Shaping a small helical binder to a TetR-type protein

A tyrosine on one of the target's helices makes a good landmark for this site, with lysine and arginine nearby and a pair of aspartates farther along the surface. The target is a bacterial HTH tetR-type domain-containing protein, and our binder is a 92-residue minibinder. Every structure here is a computed model of the two together, and every binding outcome is a prediction drawn from such models, with nothing measured.

The target sequence: MRLFRGNYDTVGSVMKADPSGLDKAPGAGRPRDPRIDSAILSATAELLVQTGYSNISLAAVAERAGTTKSALYRRWSSKAELVHEAAFPTAPTALEAPAGDIAADMRMMIEATRDVFTTPVVRAALPGLVADMTADPALNARVMSRFADLFTAVRVRLREAVDRGEAHRDVDPDRLIELIGGATMLRMLLRPEEELDDAWVEQTTAIVVHGVRR

The starting binder: SSSSSSREEIDDLFDEMFELKEEYLKAVFAGGKDAKEHFKKVSKLRDAFYAKLDELEDDDDDDDNEDLKEFLREGIEQLEELMEKVKKLNKQ

Predicted structure:
């Protein structure tokens, strides 16, 4: 089983605050009750699977969560922000301990990416989220910041592989992340009926390893 | 009570704000064709937020409504940001 480890001990992240907190409601219930937040996010995820991104009703979310629309509006400034948080409830931050082998590390990253993108919630939300991130730079920045620790981990692993003589020093980790994420998303968007099975993972890993390996 | 009725009205204002934010995202992909009409809708909603804020400021001059007033001010800021986004879309 390949799951993101939800360890956020590194919260002292350099991100001074990504701004959903820039203009918070004063003294309302928003900052004090994570159980309401969790209920809203769970209801959103369930309704995304049932109705899709375009058709989700914020009134239905509030009702299913057992709360008010006002509680929702105090916490999220848009449907897109709510849906993004519901689709990616745990920010991926760290990979498993390195295998000491770049091929195994690349396979692990590709498998983890596949596993995140093939959840029912992400399948339901992905086309709308991509469109919204294109249209909304602030949303795009917020989404990308949730993956900053994972990106740093990829860069460290690639550096270590270069130091071991396994990888070309010229490989850019940003391009690597784009290739793995882009291939996964493109397959999801263009062929949603097909499984991202282990054969796809093996072929994608082989291509990536061939490109990075010395 | 007036506070309870005001809360319902404020919820309706925020419902409309969220709908206009969704319309903005759709307008980006439609090439901005209806951007002028969208700007008018957002401006009218901002005026409605101001009208409700003024109503609460005139009502009794007490602190019972301060949370609602601040909520409305935050909504006005969001609407002004949306108006700038729609204006840029119209200029494409």
């Amino acid at each position: 089983m390949r799951l993101f480890r939800g360890n956020y001990d590194t919260v002292g992240s350099v991100m001074k605050a990504d701004p959903s907190g820039l203009d918070k409601a004063p003294g309302a219930g928003r900052p004090r009750d994570p159980r309401i937040d969790s209920a809203i996010l769970s209801a959103t995820a369930e309704l995304l699977v049932q109705t899709g991104y375009s058709n989700i009703s914020l009134a239905a979310v509030a009702e299913r969560a057992g709360t008010t629309k006002s509680a929702l509006y105090r916490r999220w400034s848009s449907k897109a922000e709510l849906v993004h948080e519901a689709a990616f409830p745990t920010a991926p931050t760290a990979l498993e301990a390195p295998a000491g082998d770049i091929a195994a590390d690349m396979r692990m990253m590709i498998e983890a990416t596949r596993d995140v993108f093939t959840t029912p919630v992400v399948r339901a939300a992905l086309p709308g989220l991509v469109a919204d991130m294109t249209a909304d730079p602030a949303l795009n920045a917020r989404v990308m910041s949730r993956f900053a620790d994972l990106f740093t981990a990829v860069r460290v692993r690639l550096r270590e592989a270069v130091d071991r003589g396994e990888a070309h020093r010229d490989v850019d980790p940003d391009r690597l992340i784009e290739l793995i994420g882009g291939a996964t998303m493109l397959r999801m968007l263009l062929r949603p009926e097909e499984e991202l099975d282990d054969a796809w993972v093996e072929q994608t890993t082989a291509i990536v390893v061939h490109g990075v390996r010395r | 009570s007036s506070s309870s009725s005001s809360r319902e009205e404020i919820d309706d204002l925020f419902d409309e704000m969220f709908e206009l934010k969704e319309e903005y995202l759709k307008a980006v992909f439609a090439g901005g064709k209806d951007a002028k009409e969208h700007f008018k809708k957002v401006s009218k909603l901002r005026d409605a937020f101001y009208a409700k804020l003024d109503e609460l400021e005139d009502d009794d001059d007490d602190d019972d409504n301060e949370d609602l007033k601040e909520f409305l001010r935050e909504g006005i800021e969001q609407l002004e940001e949306l108006m700038e986004k729609v204006k840029k879309l119209n200029k494409q």

Our landmark is the target's Y73. The binder approaches it with its first and third helices. Substitutions are always in the binder, and each mutant is built on, and compared with, the best design so far.

1. We begin with F14->M, in the first helix, where the phenylalanine rests against the target's Y73. According to the structural model, the substitution decreases binding. No reliable placement of the mutant emerges, so we have no new contacts to inspect. A flat, rigid ring may suit the tyrosine better than a flexible methionine does. We keep F14.

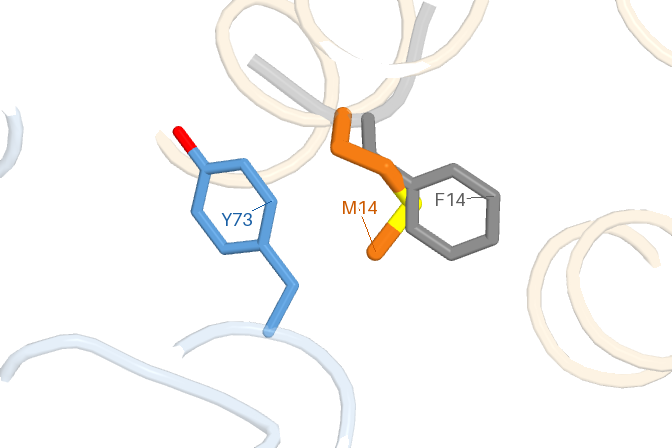
F14->M beside the target's Y73, with the old side chain in gray, the new one in orange and target residues in blue. Throughout, dashed lines are the polar contacts of just the one model drawn; the discussion ignores those that don't recur across predictions.

2. Farther along that helix comes L25->K. The leucine lies against the target's D132. This mutant is predicted to bind more strongly than the best design so far. The lysine forms a salt bridge with D132, hydrogen-bonds to the target's Y53 and reaches its A135, although the binder's E22 loses a salt bridge to the target's K79. The likely gain comes from giving a carboxylate a polar partner in place of a hydrocarbon. K25 is carried forward.

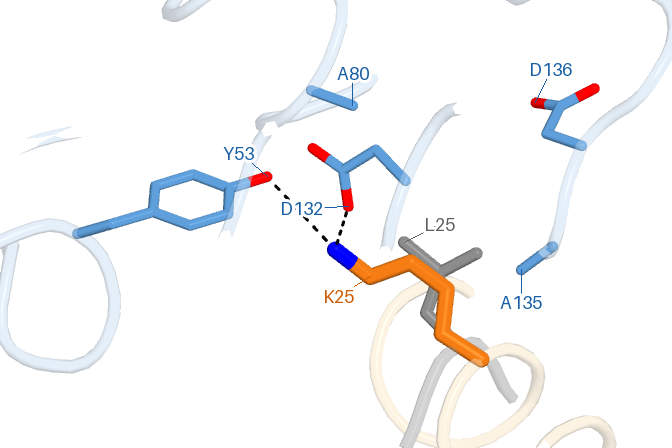
L25->K among the target's Y53, A80, D132, A135 and D136.

3. Now we combine D15->M, D67->N and F71->M. D15 pairs with the target's K69 and hydrogen-bonds to its Y73. In the third helix, D67 pairs with the target's R74, while F71 leans on Y73 and R74. With these substitutions, the predicted interaction is severely undermined, and the model cannot settle on a complex. Removing both charges and an aromatic ring probably strips too much from this patch, but we cannot apportion the blame. None is kept.

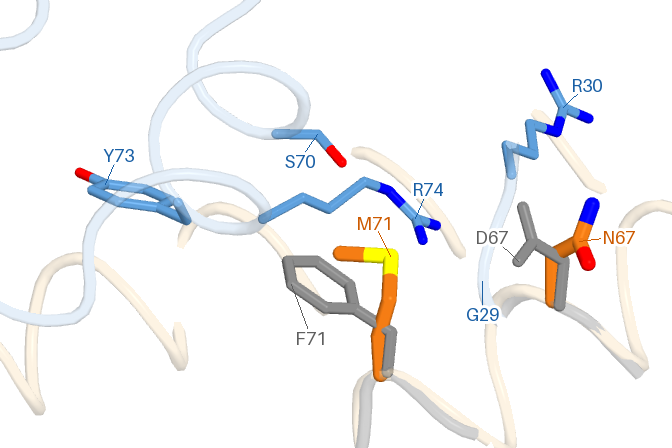
D67->N and F71->M, overlaid on the earlier design's pose, near the target's G29, R30, S70, Y73 and R74.

4. Next is D11->V, where the aspartate sits against the target's K69 and S70. For this mutant, predicted binding is enhanced. The valine touches the same residues, and the binder shifts its pose. The aspartate had no salt bridge here, so a small nonpolar group may cover this spot at a lower cost in displaced water. V11 joins the design.

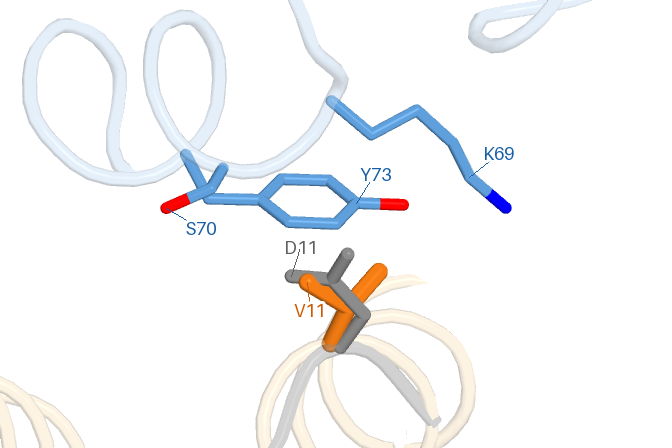
D11->V by the target's K69, S70 and Y73, with the old binder overlaid on the new pose.

5. We pair K25->L with E74->I. The lysine bridges to the target's D132 and touches its A135; the binder's E74, in the third helix, has no lasting contact. The model says the pair decreases binding. L25 still meets D132 and A135, I74 stays clear of the target, and in a shifted pose the binder's E22 regains its bridge to the target's K79. Losing the polar partner for D132 is the likely cost, consistent with mutant 2, though I74 may contribute. We discard both.

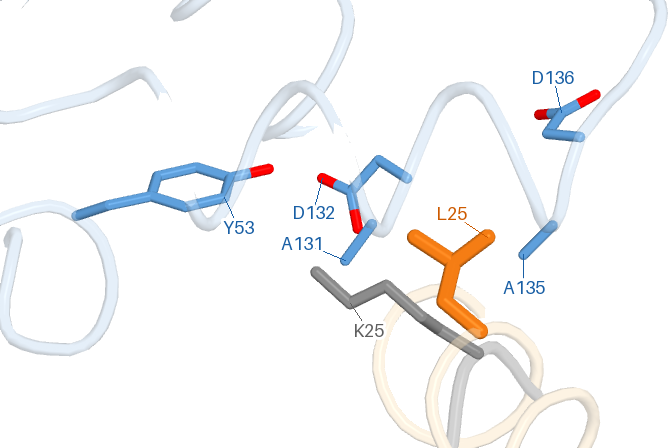
K25->L among the target's Y53, A131, D132, A135 and D136.

6. Consider F18->W together with K25->H. F18, midway along the first helix, nestles among the target's L58, Y73, S77 and S78, and K25 pairs with its D132. This mutant is expected to bind more strongly than the best design so far. The tryptophan extends to the target's L72, W76 and K79 and hydrogen-bonds to the S77 backbone. The histidine hydrogen-bonds to both D132 and D136 of the target. The pose moves, and the binder's E22 again bridges to K79. Either fuller packing or better polar pairing could be responsible, and we carry both substitutions forward.

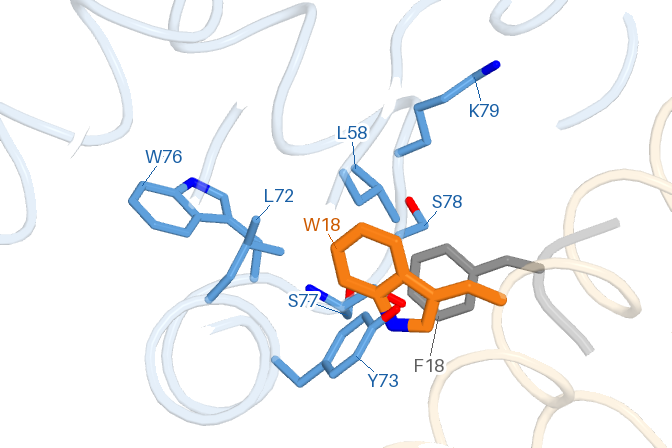
F18->W among the target's L58, L72, Y73, W76, S77, S78 and K79.

7. Here we have R7->V, D15->N and D64->N. R7 touches the target's L22, D15 engages its K69 and Y73, and D64, in a binder loop, grazes its R30. These substitutions badly undermine the predicted interaction, leaving no trustworthy pose. Asparagine resembles aspartate in shape but cannot form its salt bridge. D15 is also replaced in mutant 3, which makes it a suspect, although it is never changed alone. The design stays as it is.

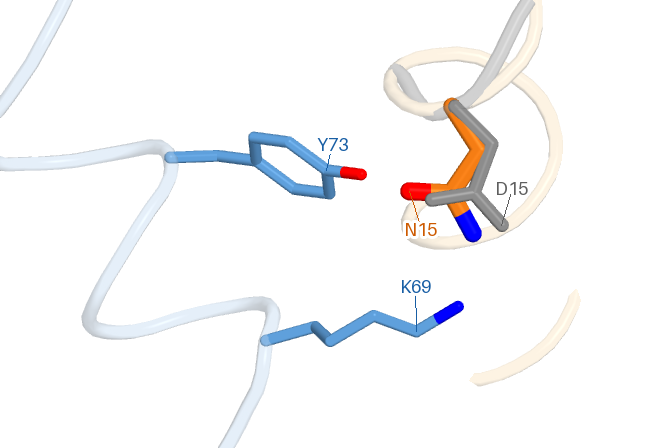
D15->N, overlaid on the earlier design's pose, beside the target's K69 and Y73.

8. Take E22->Q by itself. This first-helix glutamate lies along the target's K79 and forms a salt bridge with it. In the mutant, predicted binding is greatly diminished. The glutamine only brushes the target's Y53, K79 and D132, the pose changes, and the binder's W18 loses touch with the target's L72. Because the side chains are so alike in size, the missing charge is the likely cause. E22 stays.

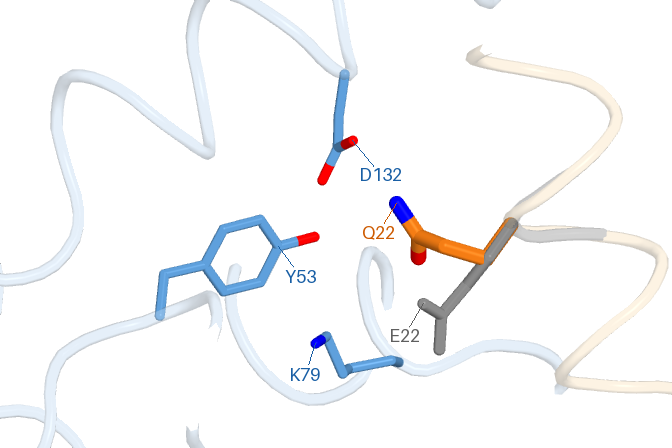
E22->Q near the target's Y53, K79 and D132, with the old binder overlaid on the new pose.

9. With E74->K, we reverse the charge of a binder residue that has no regular partner on the target. According to the model, this leaves binding essentially unaffected. The pose shifts, but the lysine finds no steady contact either, which probably explains the indifference. We do not adopt this mutant.

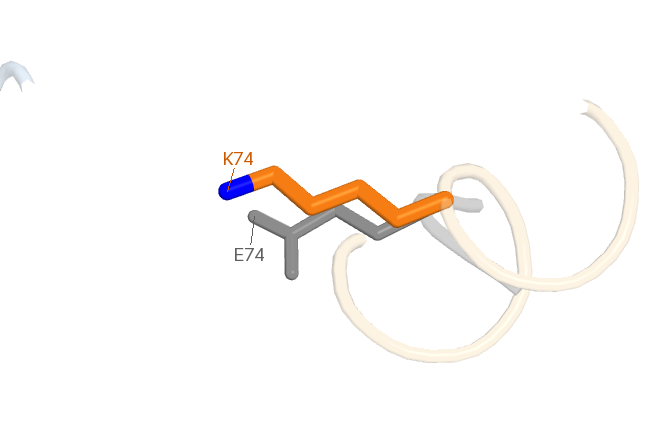
E74->K, with no target residue close enough to be drawn.

10. Now R7->D and L68->D accompany E74->K. R7 rests on the target's L22, L68 in the third helix just skims the target's R74, and the binder's E74 makes no steady contact. This mutant is predicted to bind more strongly than the best design so far. In an adjusted pose, D68 forms a salt bridge with R74, while the binder's D7 and K74 have no lasting partners. That bridge is the most plausible reason, since E74->K alone makes little difference, but R7->D may help too. All three go forward.

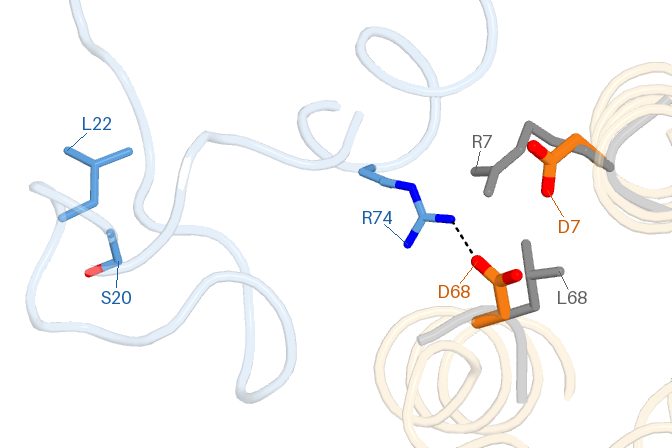
R7->D and L68->D, with the target's S20, L22 and R74.

11. We turn to F14->M, E22->Q and V86->I. F14 contacts the target's Y73, E22 pairs with its K79, and V86, in the third helix, makes no steady contact. Owing to these substitutions, the modelled interaction is undermined. M14 still touches Y73 and I86 stays off the interface. Q22 trades the salt bridge for a hydrogen bond to the target's D132, and the binder's F29 loses contact with the target's A135. The substitutions at 14 and 22, each unfavorable alone earlier, are the likely causes. We keep none.

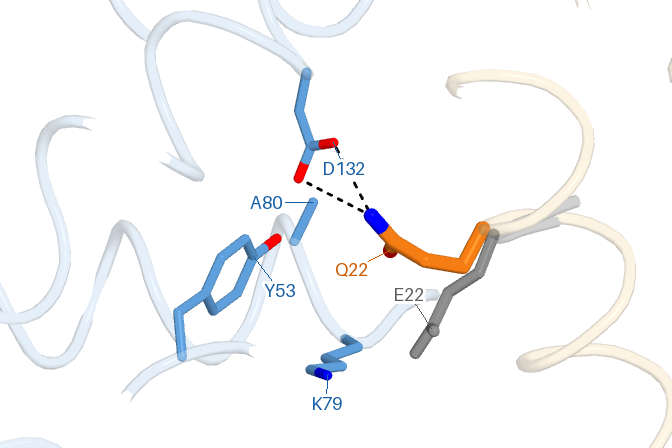
E22->Q with the target's Y53, K79, A80 and D132.

12. Next we try W18->F. The tryptophan spans the target's L58, L72, Y73 and W76 through K79, with a hydrogen bond to the S77 backbone. Predicted binding is preserved in this mutant. Phenylalanine keeps only L58, Y73, S77 and S78, so the extra contacts of tryptophan seem to add little. That suggests H25 supplies much of the gain in mutant 6, although the background now differs. W18 remains.

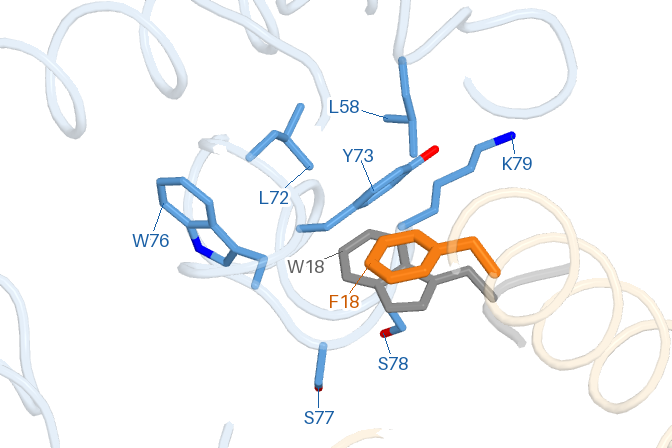
W18->F among the target's L58, L72, Y73, W76, S77, S78 and K79.

13. F71->Y adds a hydroxyl to the ring that leans on the target's Y73 and R74. According to the structural model, it sharply decreases binding. Yet the tyrosine retains that packing and adds hydrogen bonds to the backbone of both residues, so the contacts do not explain the result. Perhaps burying the hydroxyl costs more than those bonds repay. We keep F71.

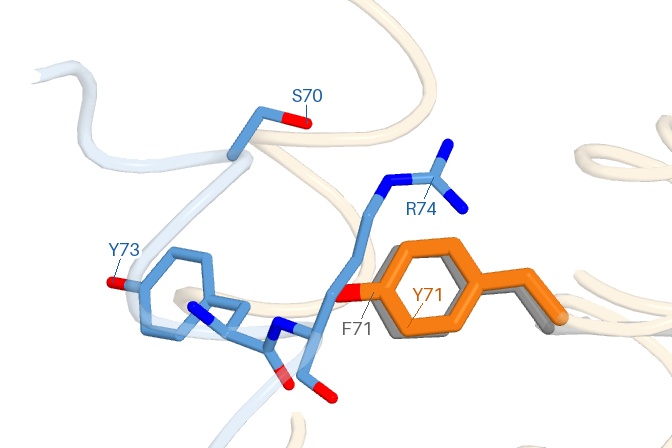
F71->Y beside the target's S70, Y73 and R74.

14. We combine D7->Q, V11->D and W18->F. D7 has no steady partner, V11 now covers the target's K69, S70 and Y73, and W18 fills the patch from its L58 to its K79. We expect weaker binding than for the best design so far. Q7 hydrogen-bonds to S70, D11 touches only S70, and F18 gives up the target's L72, W76 and the backbone hydrogen bond. Given mutants 4 and 12, losing the valine is the likeliest cause, though Q7 is untested alone. These are set aside.

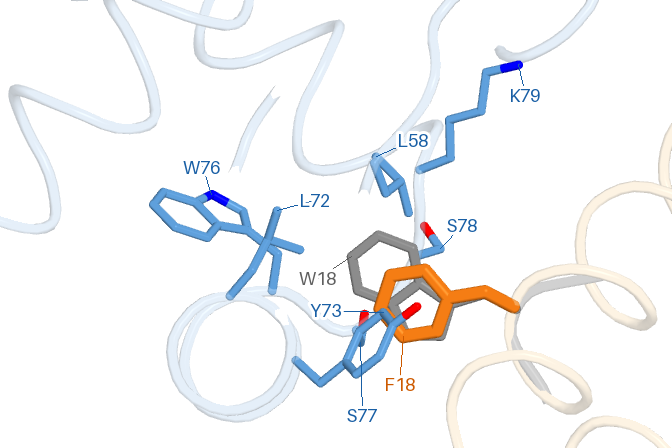
W18->F with the target's L58, L72, Y73, W76, S77, S78 and K79.

15. Now come K21->R, F29->I and F71->N. In the first helix, K21 hydrogen-bonds to the target's S77 backbone and F29 covers its A131, T134 and A135. F71 lies on its Y73 and R74. With these changes the predicted interaction is heavily undermined, and no dependable complex appears. Removing aromatic rings from separate patches may leave too little packing, but no single substitution can be held responsible. None is retained.

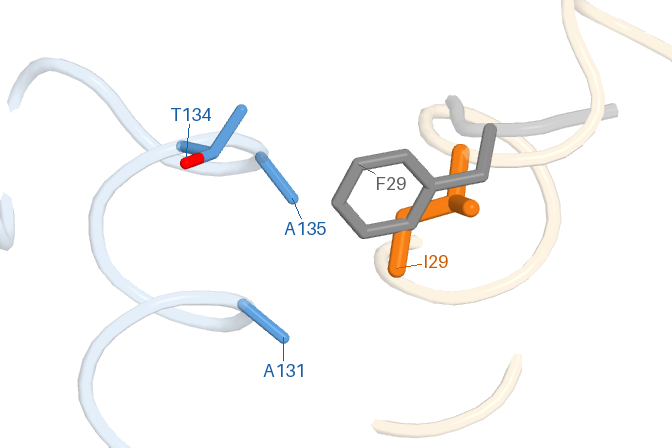
F29->I, overlaid on the earlier design's pose, near the target's A131, T134 and A135.

16. We test F14->M with E22->Q, again changing the partners of the target's Y73 and K79. For this mutant, predicted binding is diminished. M14 touches Y73, and Q22 hydrogen-bonds to the target's D132 in place of bridging to K79. So the decline in mutant 11 does not require V86->I, and a neutral hydrogen bond seems a poor replacement for the charge pair. We keep F14 and E22.

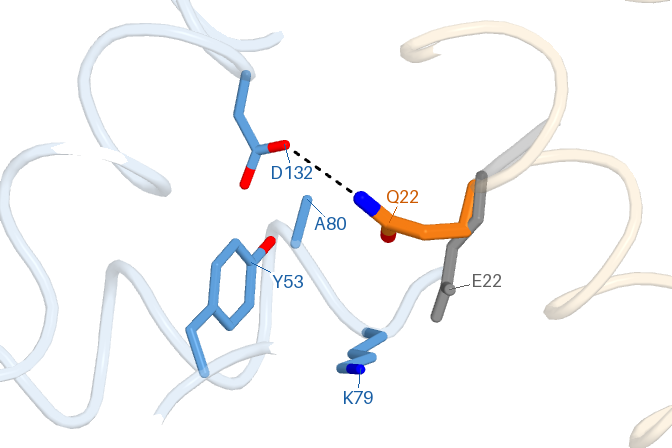
E22->Q near the target's Y53, K79, A80 and D132.

The best design overall is mutant 10, which differs from the start by R7->D, D11->V, F18->W, L25->H, L68->D and E74->K. Its modelled interface is a confident one, and it is predicted to bind far better than the starting design.

Its sequence: SSSSSSDEEIVDLFDEMWELKEEYHKAVFAGGKDAKEHFKKVSKLRDAFYAKLDELEDDDDDDDNEDDKEFLRKGIEQLEELMEKVKKLNKQ

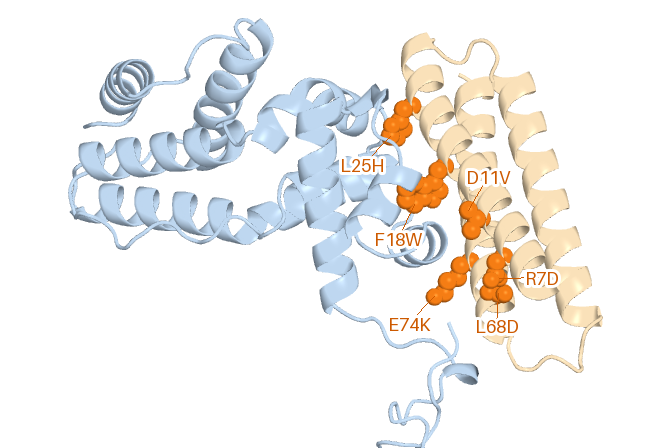
The whole final complex, with the target in pale blue, the binder in pale orange and the side chains that differ from the start as orange spheres.

So what does this target want? Around its Y73, the predictions favor nonpolar cover from the binder: valine at 11, phenylalanine at 14 and 71, and an aromatic ring at 18, where phenylalanine and tryptophan do about equally well. They favor acidic partners for the target's basic residues, with E22 facing K79, D15 facing K69 and D68 facing R74. Only E22 among these is tested alone.

At the target's D132 and D136, they favor a hydrogen-bond donor at binder position 25, with histidine apparently the best of those tried. The binder's K21, V28, F29, D67 and K85 complete the modelled interface, though their individual worth is not established. The predictions argue against neutralizing the binder's E22 or D15, and against aspartate at 11, methionine at 14, leucine at 25 and tyrosine at 71. As positions 18 and 71 show, additional contacts need not mean stronger predicted binding.